The target was the TonB-dependent receptor-like beta-barrel domain-containing protein from Escherichia coli.

Target sequence: MFFDSAQASASGGLNNKKIYTTGRYPSYDITNPAAFLQSGYDINNLFTLNGGVRYQYTENKIDDFIGYAQQRQIAAGKATSADAIHGGSVDYDNFLFNAGLLMHITERQQAWLNFSRGVELPDPGKYYGRGIYGAAVNGHLPLTKSVNVSDSKLEGVKVDSYELGWRFTGNNLRTQIAAYYSISDKSVVANKDLTISVVDDKRRIYGVEGAVDYLIPDTDWSTGVNFNVLKTESKVNGTGRNTM

Starting minibinder: EIRRLRILIFFDLLRIRRGGDDDRPLSLRFFPPPFEEDPDGNPELRPPPEVDAGPDTEIEYSRPSFYFDFRFPS

Backbone model:
């Protein structure tokens, strides 16, 4: 028999109070070991070539969870217990790359062009801890269907990024401006049938960012301005055969 | 002129524990950055992945790294 000692003072003594809600989402662990090699080579005084490769492995461990609606029913005294939605482990890996060219225009000015393949990892909290419960039986809420963590196909969403930039570094003035364009083609979707799928979903992020920093001469004071202008586009294929 | 080949090798280990009451979206992005050096000649490393650390989020991060600077007279 369990009792919650945290409830004893609120009730003026020992009681078998129902469990408070433990959270809206399952708790989880992410473990992400990776190896990365980056290299830079000065071709001459004008150009520096750089590149890199990264391999990473992502393991998600999802705790068992009682649905939040069911937690609330137990807390309200409308039920006494519920089946747990089983957790589990899901893992995947990613191979990432970059290449760039740096131009040393002068000792104070550089321009660069970069290409990078990165990854955005899905948040396990958006996809797991989902289940369908039936009506209570003797105060117990039975689980009829749930997401199977170990059988799910979770993966990282690749993002290809292009950057073109310029900077100036003077004695009292630093200025930087960069334009970028990023593309991803996939997204991870939680389906109503409690499966997880990867679907085509074209997203574009592009814009310009910059900064100006100025050291006021003969003082310890500095000032600066930063700006970032972003545009995000997402396309939904509107054909009747979009699902094919 | 002197030709330089610089190589940075590192191994990341990121561990995150998130609790069920942290409803902020978790955002983990990994981009291999361009190779850069700070004004003191040290490799400029990208910061750890951005994580919105709520009250139920614990983060462990380590990045042992190795740097090589090969210089060849020409």
């Amino acid at each position: 028999m369990f009792f919650d000692s945290a409830q004893a003072s609120a009730s003026g003594g020992l009681n078998n109070k129902k469990i408070y809600t433990t959270g809206r989402y399952p708790s989880y662990d992410i473990t992400n070991p990776a190896a990365f090699l980056q290299s830079g080579y000065d071709i001459n005084n004008l150009f520096t070539l750089n590149g890199g490769v990264r391999y990473q492995y992502t393991e998600n461990k999802i705790d068992d969870f009682i649905g939040y609606a069911q937690q609330r029913q137990i807390a309200a005294g409308k039920a006494t217990s519920a089946d747990a939605i089983h957790g589990g482990s899901v893992d995947y890996d990613n191979f990432l790359f970059n290449a760039g060219l740096l131009m040393h225009i002068t000792e104070r000015q550089q321009a660069w062009l970069n290409f990078s393949r990165g990854v955005e990892l899905p948040d396990p909290g958006k996809y797991y801890g989902r289940g369908i419960y039936g009506a209570a039986v003797n105060g117990h809420l039975p689980l009829t269907k749930s997401v199977n963590v170990s059988d799910s196909k979770l993966e990282g969403v690749k993002v290809d990024s292009y950057e073109l930039g310029w900077r100036f570094t003077g004695n009292n003035l630093r200025t930087q401006i960069a334009a970028y364009y990023s593309i991803s083609d996939k997204s991870v979707v939680a389906n109503k049938d409690l499966t997880i799928s990867v679907v085509d979903d074209k997203r574009r992020i592009y814009g310009v960012e910059g900064a100006v920093d100025y050291l006021i001469p003969d003082t310890d004071w500095s000032t600066g301005v930063n700006f970032n202008v972003l545009k995000t586009e997402s396309k939904v294929n509107g054909t009747g055969r979009n699902t094919m | 002129e002197i030709r330089r080949l610089r190589i940075l090798i590192f191994f990341d280990l990121l561990r995150i524990r998130r609790g069920g009451d942290d409803d902020r979206p978790l955002s983990l992005r990994f981009f291999p950055p361009p190779f850069e050096e700070d004004p003191d000649g040290n490799p400029e490393l990208r910061p750890p992945p951005e994580v919105d650390a709520g009250p139920d989020t614990e983060i462990e991060y380590s990045r042992p790294s190795f740097y090589f600077d090969f210089r060849f007279p020409s």

All structures and effects on binding described here were predicted by computation, not measured at the bench.

The first mutant carried R3→K, R18→D, L26→I and L28→I. Binder R3 had grazed target Y41 and I43, R18 and L26 had engaged target Y28 and D123, and L28 had rested against target L121. The set was expected to make little difference, so the starting design remained the running best. D18 lost the salt bridge to target D123 but gained a hydrogen bond to target Y25, perhaps in compensation, while I28 kept the leucine's contacts.

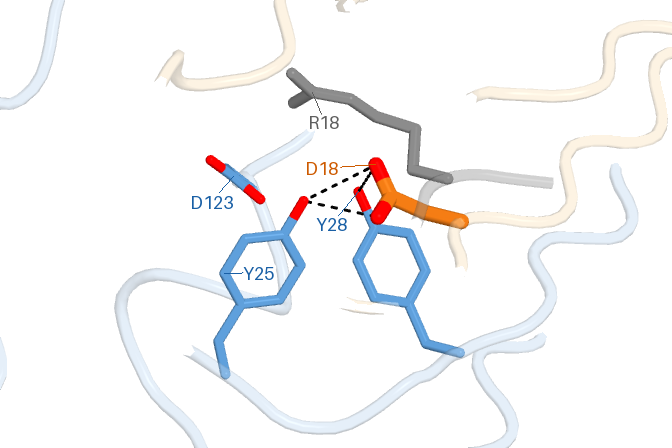
R18→D beside target Y25, Y28 and D123, with the old side chain gray, the new one orange and target residues blue. Throughout, dashed lines are the polar contacts of just the one model drawn; a bond that most other predictions lack is treated as absent in the text.

Next came F10→D, in the binder's first strand, where the phenylalanine had lain against target F36 and paired with its backbone. This was expected to help, and it became the running best. D10 kept only the backbone pairing, while binder L8 gained contact with target Q38. The acid may have suited nearby target R54, but it formed no salt bridge, so the reason stayed uncertain.

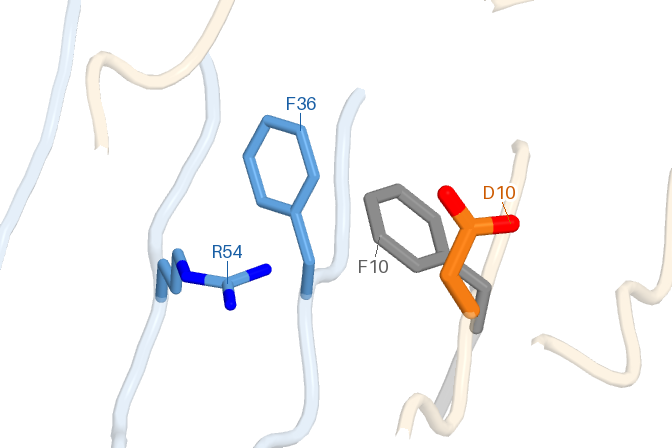
F10→D with target F36 and R54.

L28→K changed the second-strand leucine that met target L121 through both backbone and side chain. The mutation was expected to hurt and was dropped. K28 lost both interactions and only brushed target D123, suggesting that a hydrophobic side chain helped hold the strands together here.

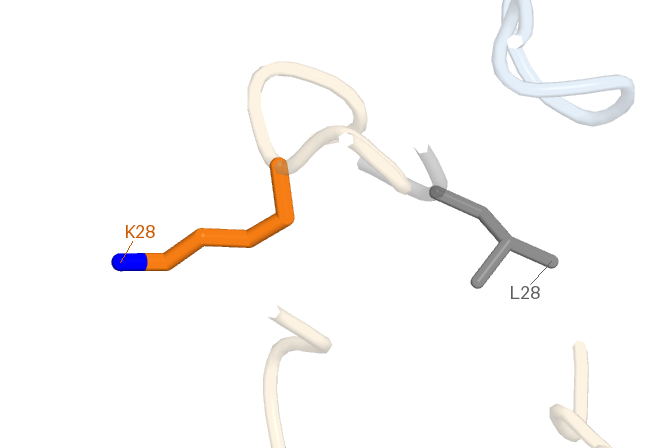
L28→K, with the old binder laid onto the new pose and no target residue near enough to draw.

L5→I, R15→E, R17→I and D23→E came together. Binder L5, R15 and D23 had touched target Y41, T31 and Y25, respectively, and R17 had formed salt bridges with target D29 and D63. Expected to hurt, the combination was set aside. I17 lost those bridges and E15 put a negative charge beside target D29, probably a poor match for this acidic patch.

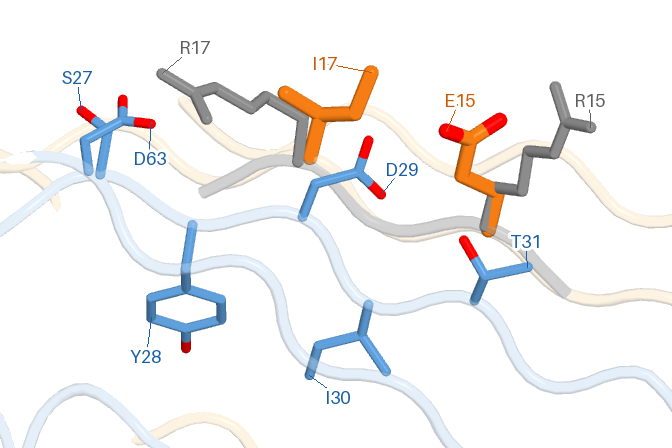
R17→I and R15→E near target D29, T31 and D63.

The fifth mutant altered loops with G19→D, P32→Y, F35→L and R46→N. Binder G19 had grazed target S27, P32 had touched target F36, L96 and F97, F35 had covered target Q38 through G40, and R46 had hydrogen-bonded to target Q38. Together they were expected to help, and all were carried forward. Y32 lay against target F36 and R54 with its backbone hydrogen bonds intact, N46 also reached target F36, and L35 retained target S39. The aromatic ring plausibly suited that surface, though its contribution was not isolated.

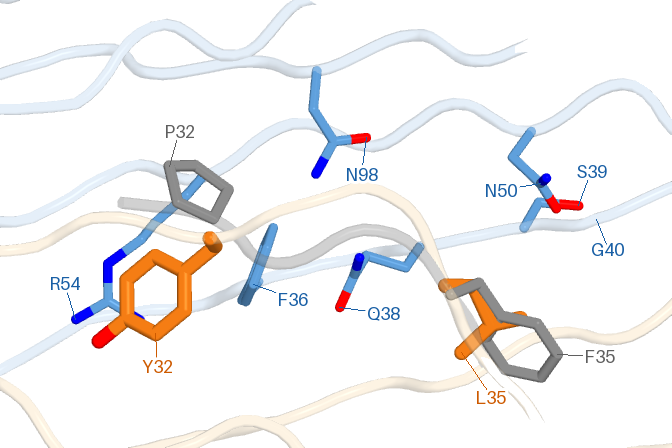
P32→Y and F35→L among target F36, Q38, S39, R54 and N98.

S27→F and E44→L replaced a serine that had skimmed target E120 and a glutamate with no lasting target contact. The pair was expected to help and joined the running best. F27 settled against target E120, and binder R18 regained a salt bridge to target D123 that the previous step had lost. L44 found no steady partner, making F27 the likelier contributor, although neither mutation was tried alone.

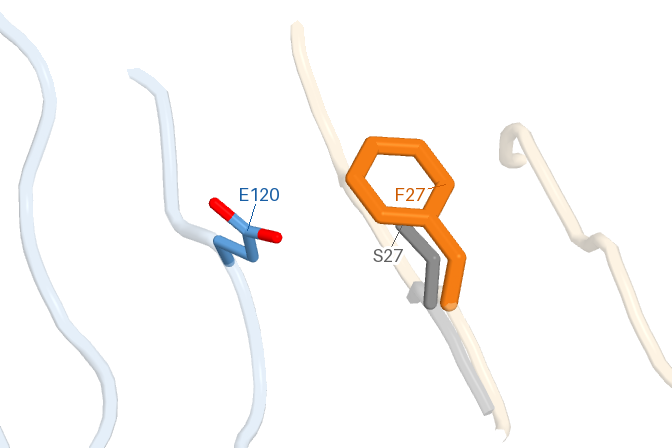
S27→F beside target E120.

In the mutant with L28→G and P33→K, the leucine had leaned on target L121 and the proline's backbone had hydrogen-bonded to target N98. These mutations were expected to hurt badly and were discarded. G28 kept its backbone pairing but had no side chain to bury, and K33 lost the hydrogen bond. Missing hydrophobic contact would fit the earlier lysine result, and added flexibility may have compounded it.

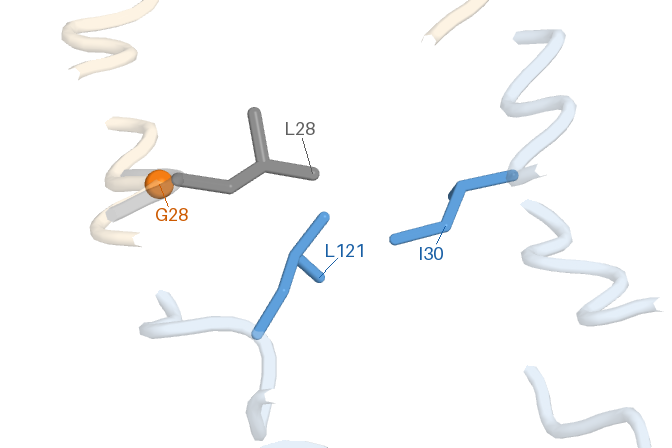
L28→G with target I30 and L121.

F11→E replaced a first-strand ring that had covered target A35. On its own it was expected to hurt severely, so F11 stayed. The glutamate made only glancing contact with target A34 through F36, probably because a carboxylate was ill suited to that nonpolar stretch.

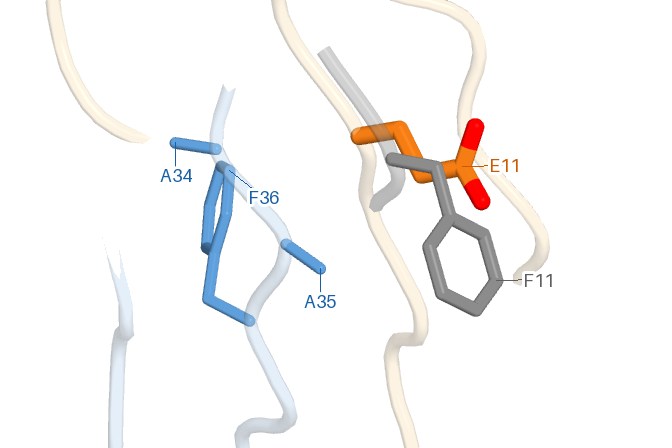
F11→E opposite target A34, A35 and F36.

L13→Y and R18→E followed. Binder L13 had sat against target P33, and R18 had held target Y28 and D123. The pair was expected to hurt greatly and was not kept. The binder adopted a different pose, with Y13 on target D29 and T31 and E18 by target G23 and S27. Charge reversal alone seemed an incomplete explanation, since the first mutant had tolerated aspartate at position 18.

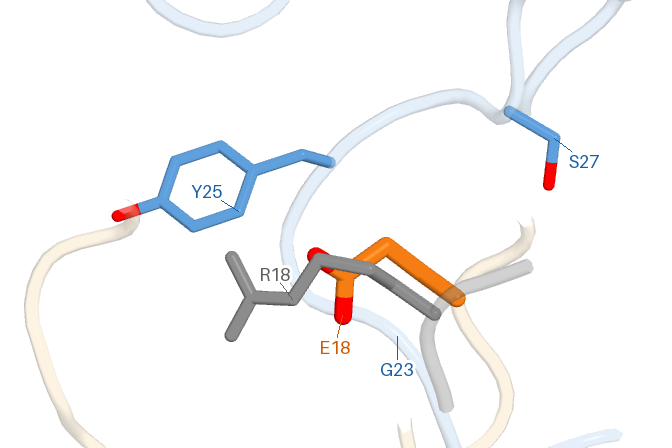
R18→E near target G23, Y25 and S27, with the old binder laid onto the new pose.

The tenth mutant combined L13→H, at the contact with target P33, and D21→N, where the aspartate had grazed target T22 and G23. Binding was expected to stay about the same, and the running best stood. H13 still touched target P33, so leucine was apparently not essential. N21 hydrogen-bonded to target T22 and G23 without evident net benefit.

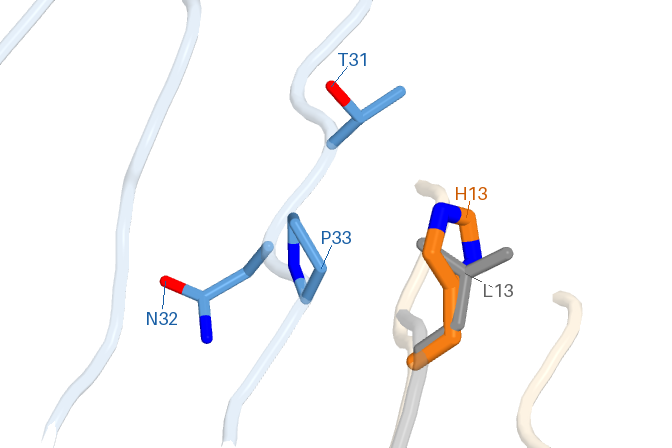
L13→H beside target T31, N32 and P33.

R18→I, D22→V, P33→Y and P34→H were tried as a group. Binder R18 had engaged target Y28 and D123, D22 had skimmed target Y25, P33 had bonded to target N98, and P34 had nestled among target N50, N98, A99, G100 and N114. The group was expected to hurt substantially and was dropped. I18 lost the arginine's polar side-chain contacts, Y33 bonded to target S116 instead, and H34 no longer reached target N50 or G100. Replacing both prolines may have loosened a well-fitted loop.

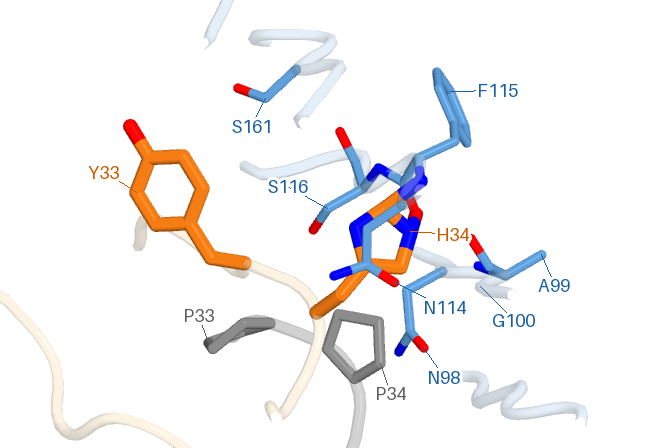
P34→H and P33→Y among target N98, A99, G100, N114 and S116.

Another mutant carried R6→Y, R15→M, R29→F and N46→S. Binder R6 had formed a salt bridge with target D42, N46 had contacted target F36 and Q38, and R15 and R29 had made only light contact. It was expected to hurt considerably and went no further. Y6 reached target N50 and F29 spread over target V119, E120 and V159, but the salt bridge and the hydrogen bond to target Q38 disappeared. Those polar losses perhaps outweighed the added packing.

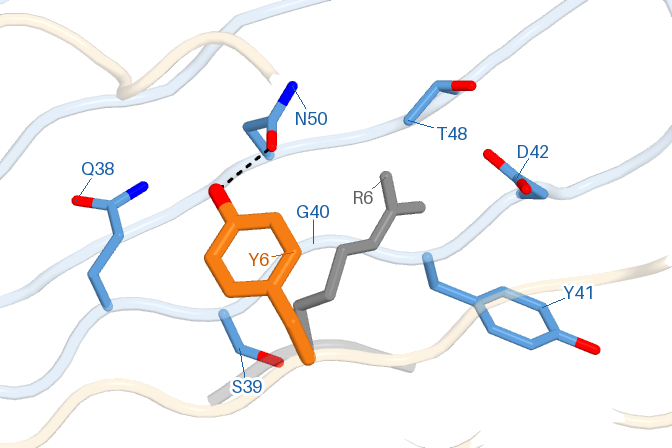
R6→Y with target Q38, S39, G40, D42 and N50.

Then came D10→E, D19→Y, G20→S and P34→F. Binder D10 had paired with target F36, D19 had brushed target S27, G20 had bonded to target R24 and S27, and P34 had occupied the patch around target N98. The changes were expected to hurt, and none was retained. E10, Y19 and S20 each gained contact, but F34 lost target N98 through G100 and binder P33 lost its hydrogen bond, again suggesting a disturbed loop.

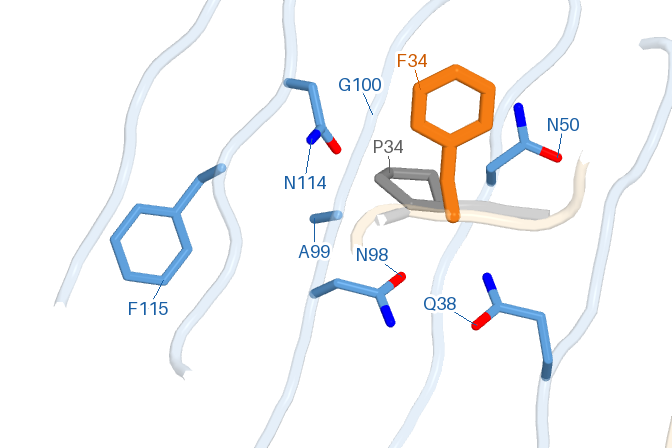
P34→F near target N50, N98, A99, G100 and N114.

L5→S, D21→K, L35→S and N46→Y made up the next mutant. Binder L5 and L35 had rested on target Y41 and S39, D21 had grazed target T22, and N46 had hydrogen-bonded to target Q38. This set was expected to hurt sharply and was abandoned. Both serines gave up the leucines' packing. Y46 lost the hydrogen bond and lay on target F36 and R54, possibly crowding binder Y32, which lost its own contact with that phenylalanine.

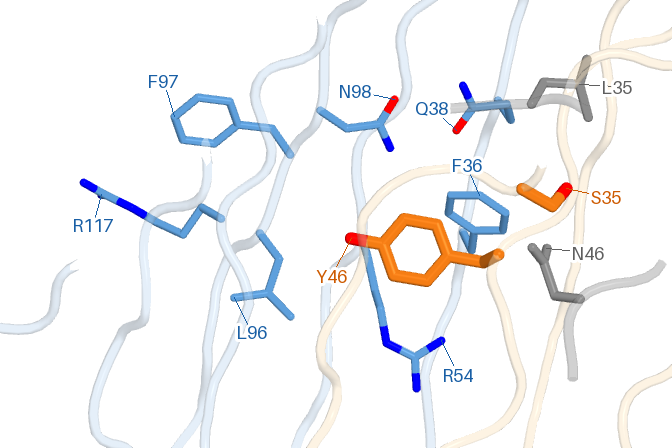
N46→Y and L35→S with target F36, Q38, R54 and L96.

The fifteenth mutant combined D10→E, Y32→P, P34→F and E36→D. Binder D10 had paired with target F36, Y32 had bonded to target N98 and S116, P34 had sat by target N98 and N114, and E36 had lacked a steady partner. It was expected to hurt a great deal and was rejected. Although D36 gained a salt bridge to target R167, P32 and F34 scarcely met the target. Proline at 32 had bonded well in the starting design, so the combination was probably responsible.

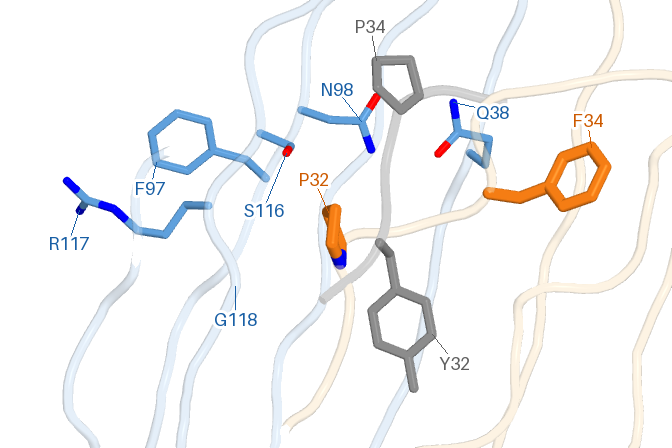
P34→F and Y32→P near target Q38, N98 and S116, with the old binder laid onto the new pose.

R17→K exchanged the arginine that had bridged to target D29 and D63. It was expected neither to help nor to hurt appreciably, and R17 stayed. K17 still touched target D29 but formed neither salt bridge, suggesting that a positive charge nearby might be enough.

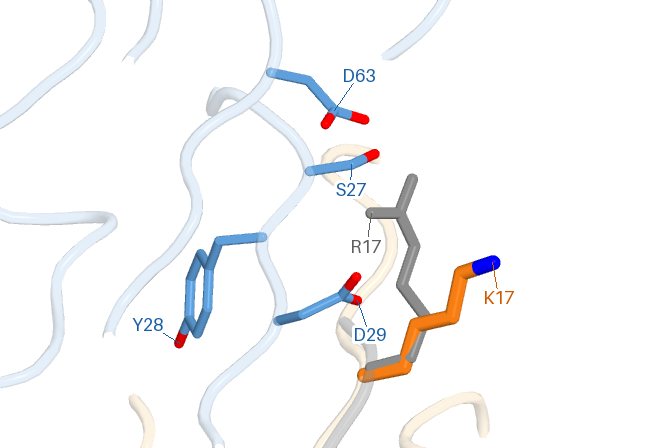
R17→K beside target S27, Y28, D29 and D63.

The best design overall was the sixth mutant, which had accumulated F10→D, G19→D, S27→F, P32→Y, F35→L, E44→L and R46→N. Together these were expected to help greatly relative to the start, and the interface was predicted with confidence.

Final sequence: EIRRLRILIDFDLLRIRRDGDDDRPLFLRFFYPPLEEDPDGNPLLNPPPEVDAGPDTEIEYSRPSFYFDFRFPS

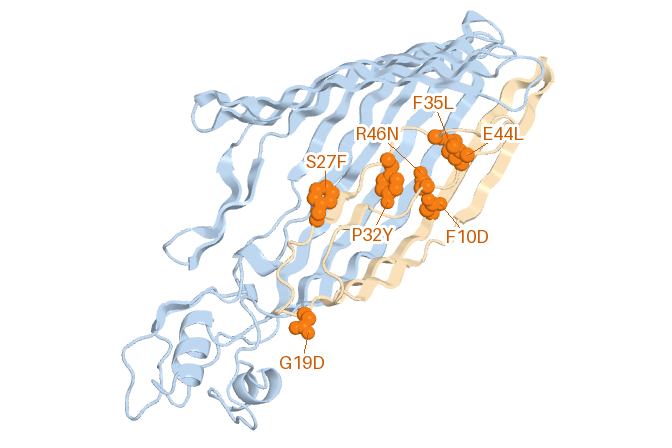
The final complex, with the target pale blue, the binder pale orange and side chains that differ from the start as orange spheres.

The predictions favored a binder that paired a long strand with target Y28 through D42 and a short one with target V119 through L121. The clearest side-chain preferences were for hydrophobic residues at binder 11 and 28, against target A35 and L121. Binder L5 and F30 added packing, while R6, D12 and R18 met opposite charges at target D42, R54 and D123. Aspartate was preferred to phenylalanine at binder 10, and either arginine or lysine served at 17, beside target D29.

On the weaker evidence of grouped mutations, the predictions also favored aromatic rings at binder 27 and 32, prolines at 33 and 34 by target N98, and asparagine at 46 by target Q38. They argued against putting charge on the hydrophobic contacts at 11 and 28, making the binder more acidic near target D29, and replacing the loop prolines with bulky side chains.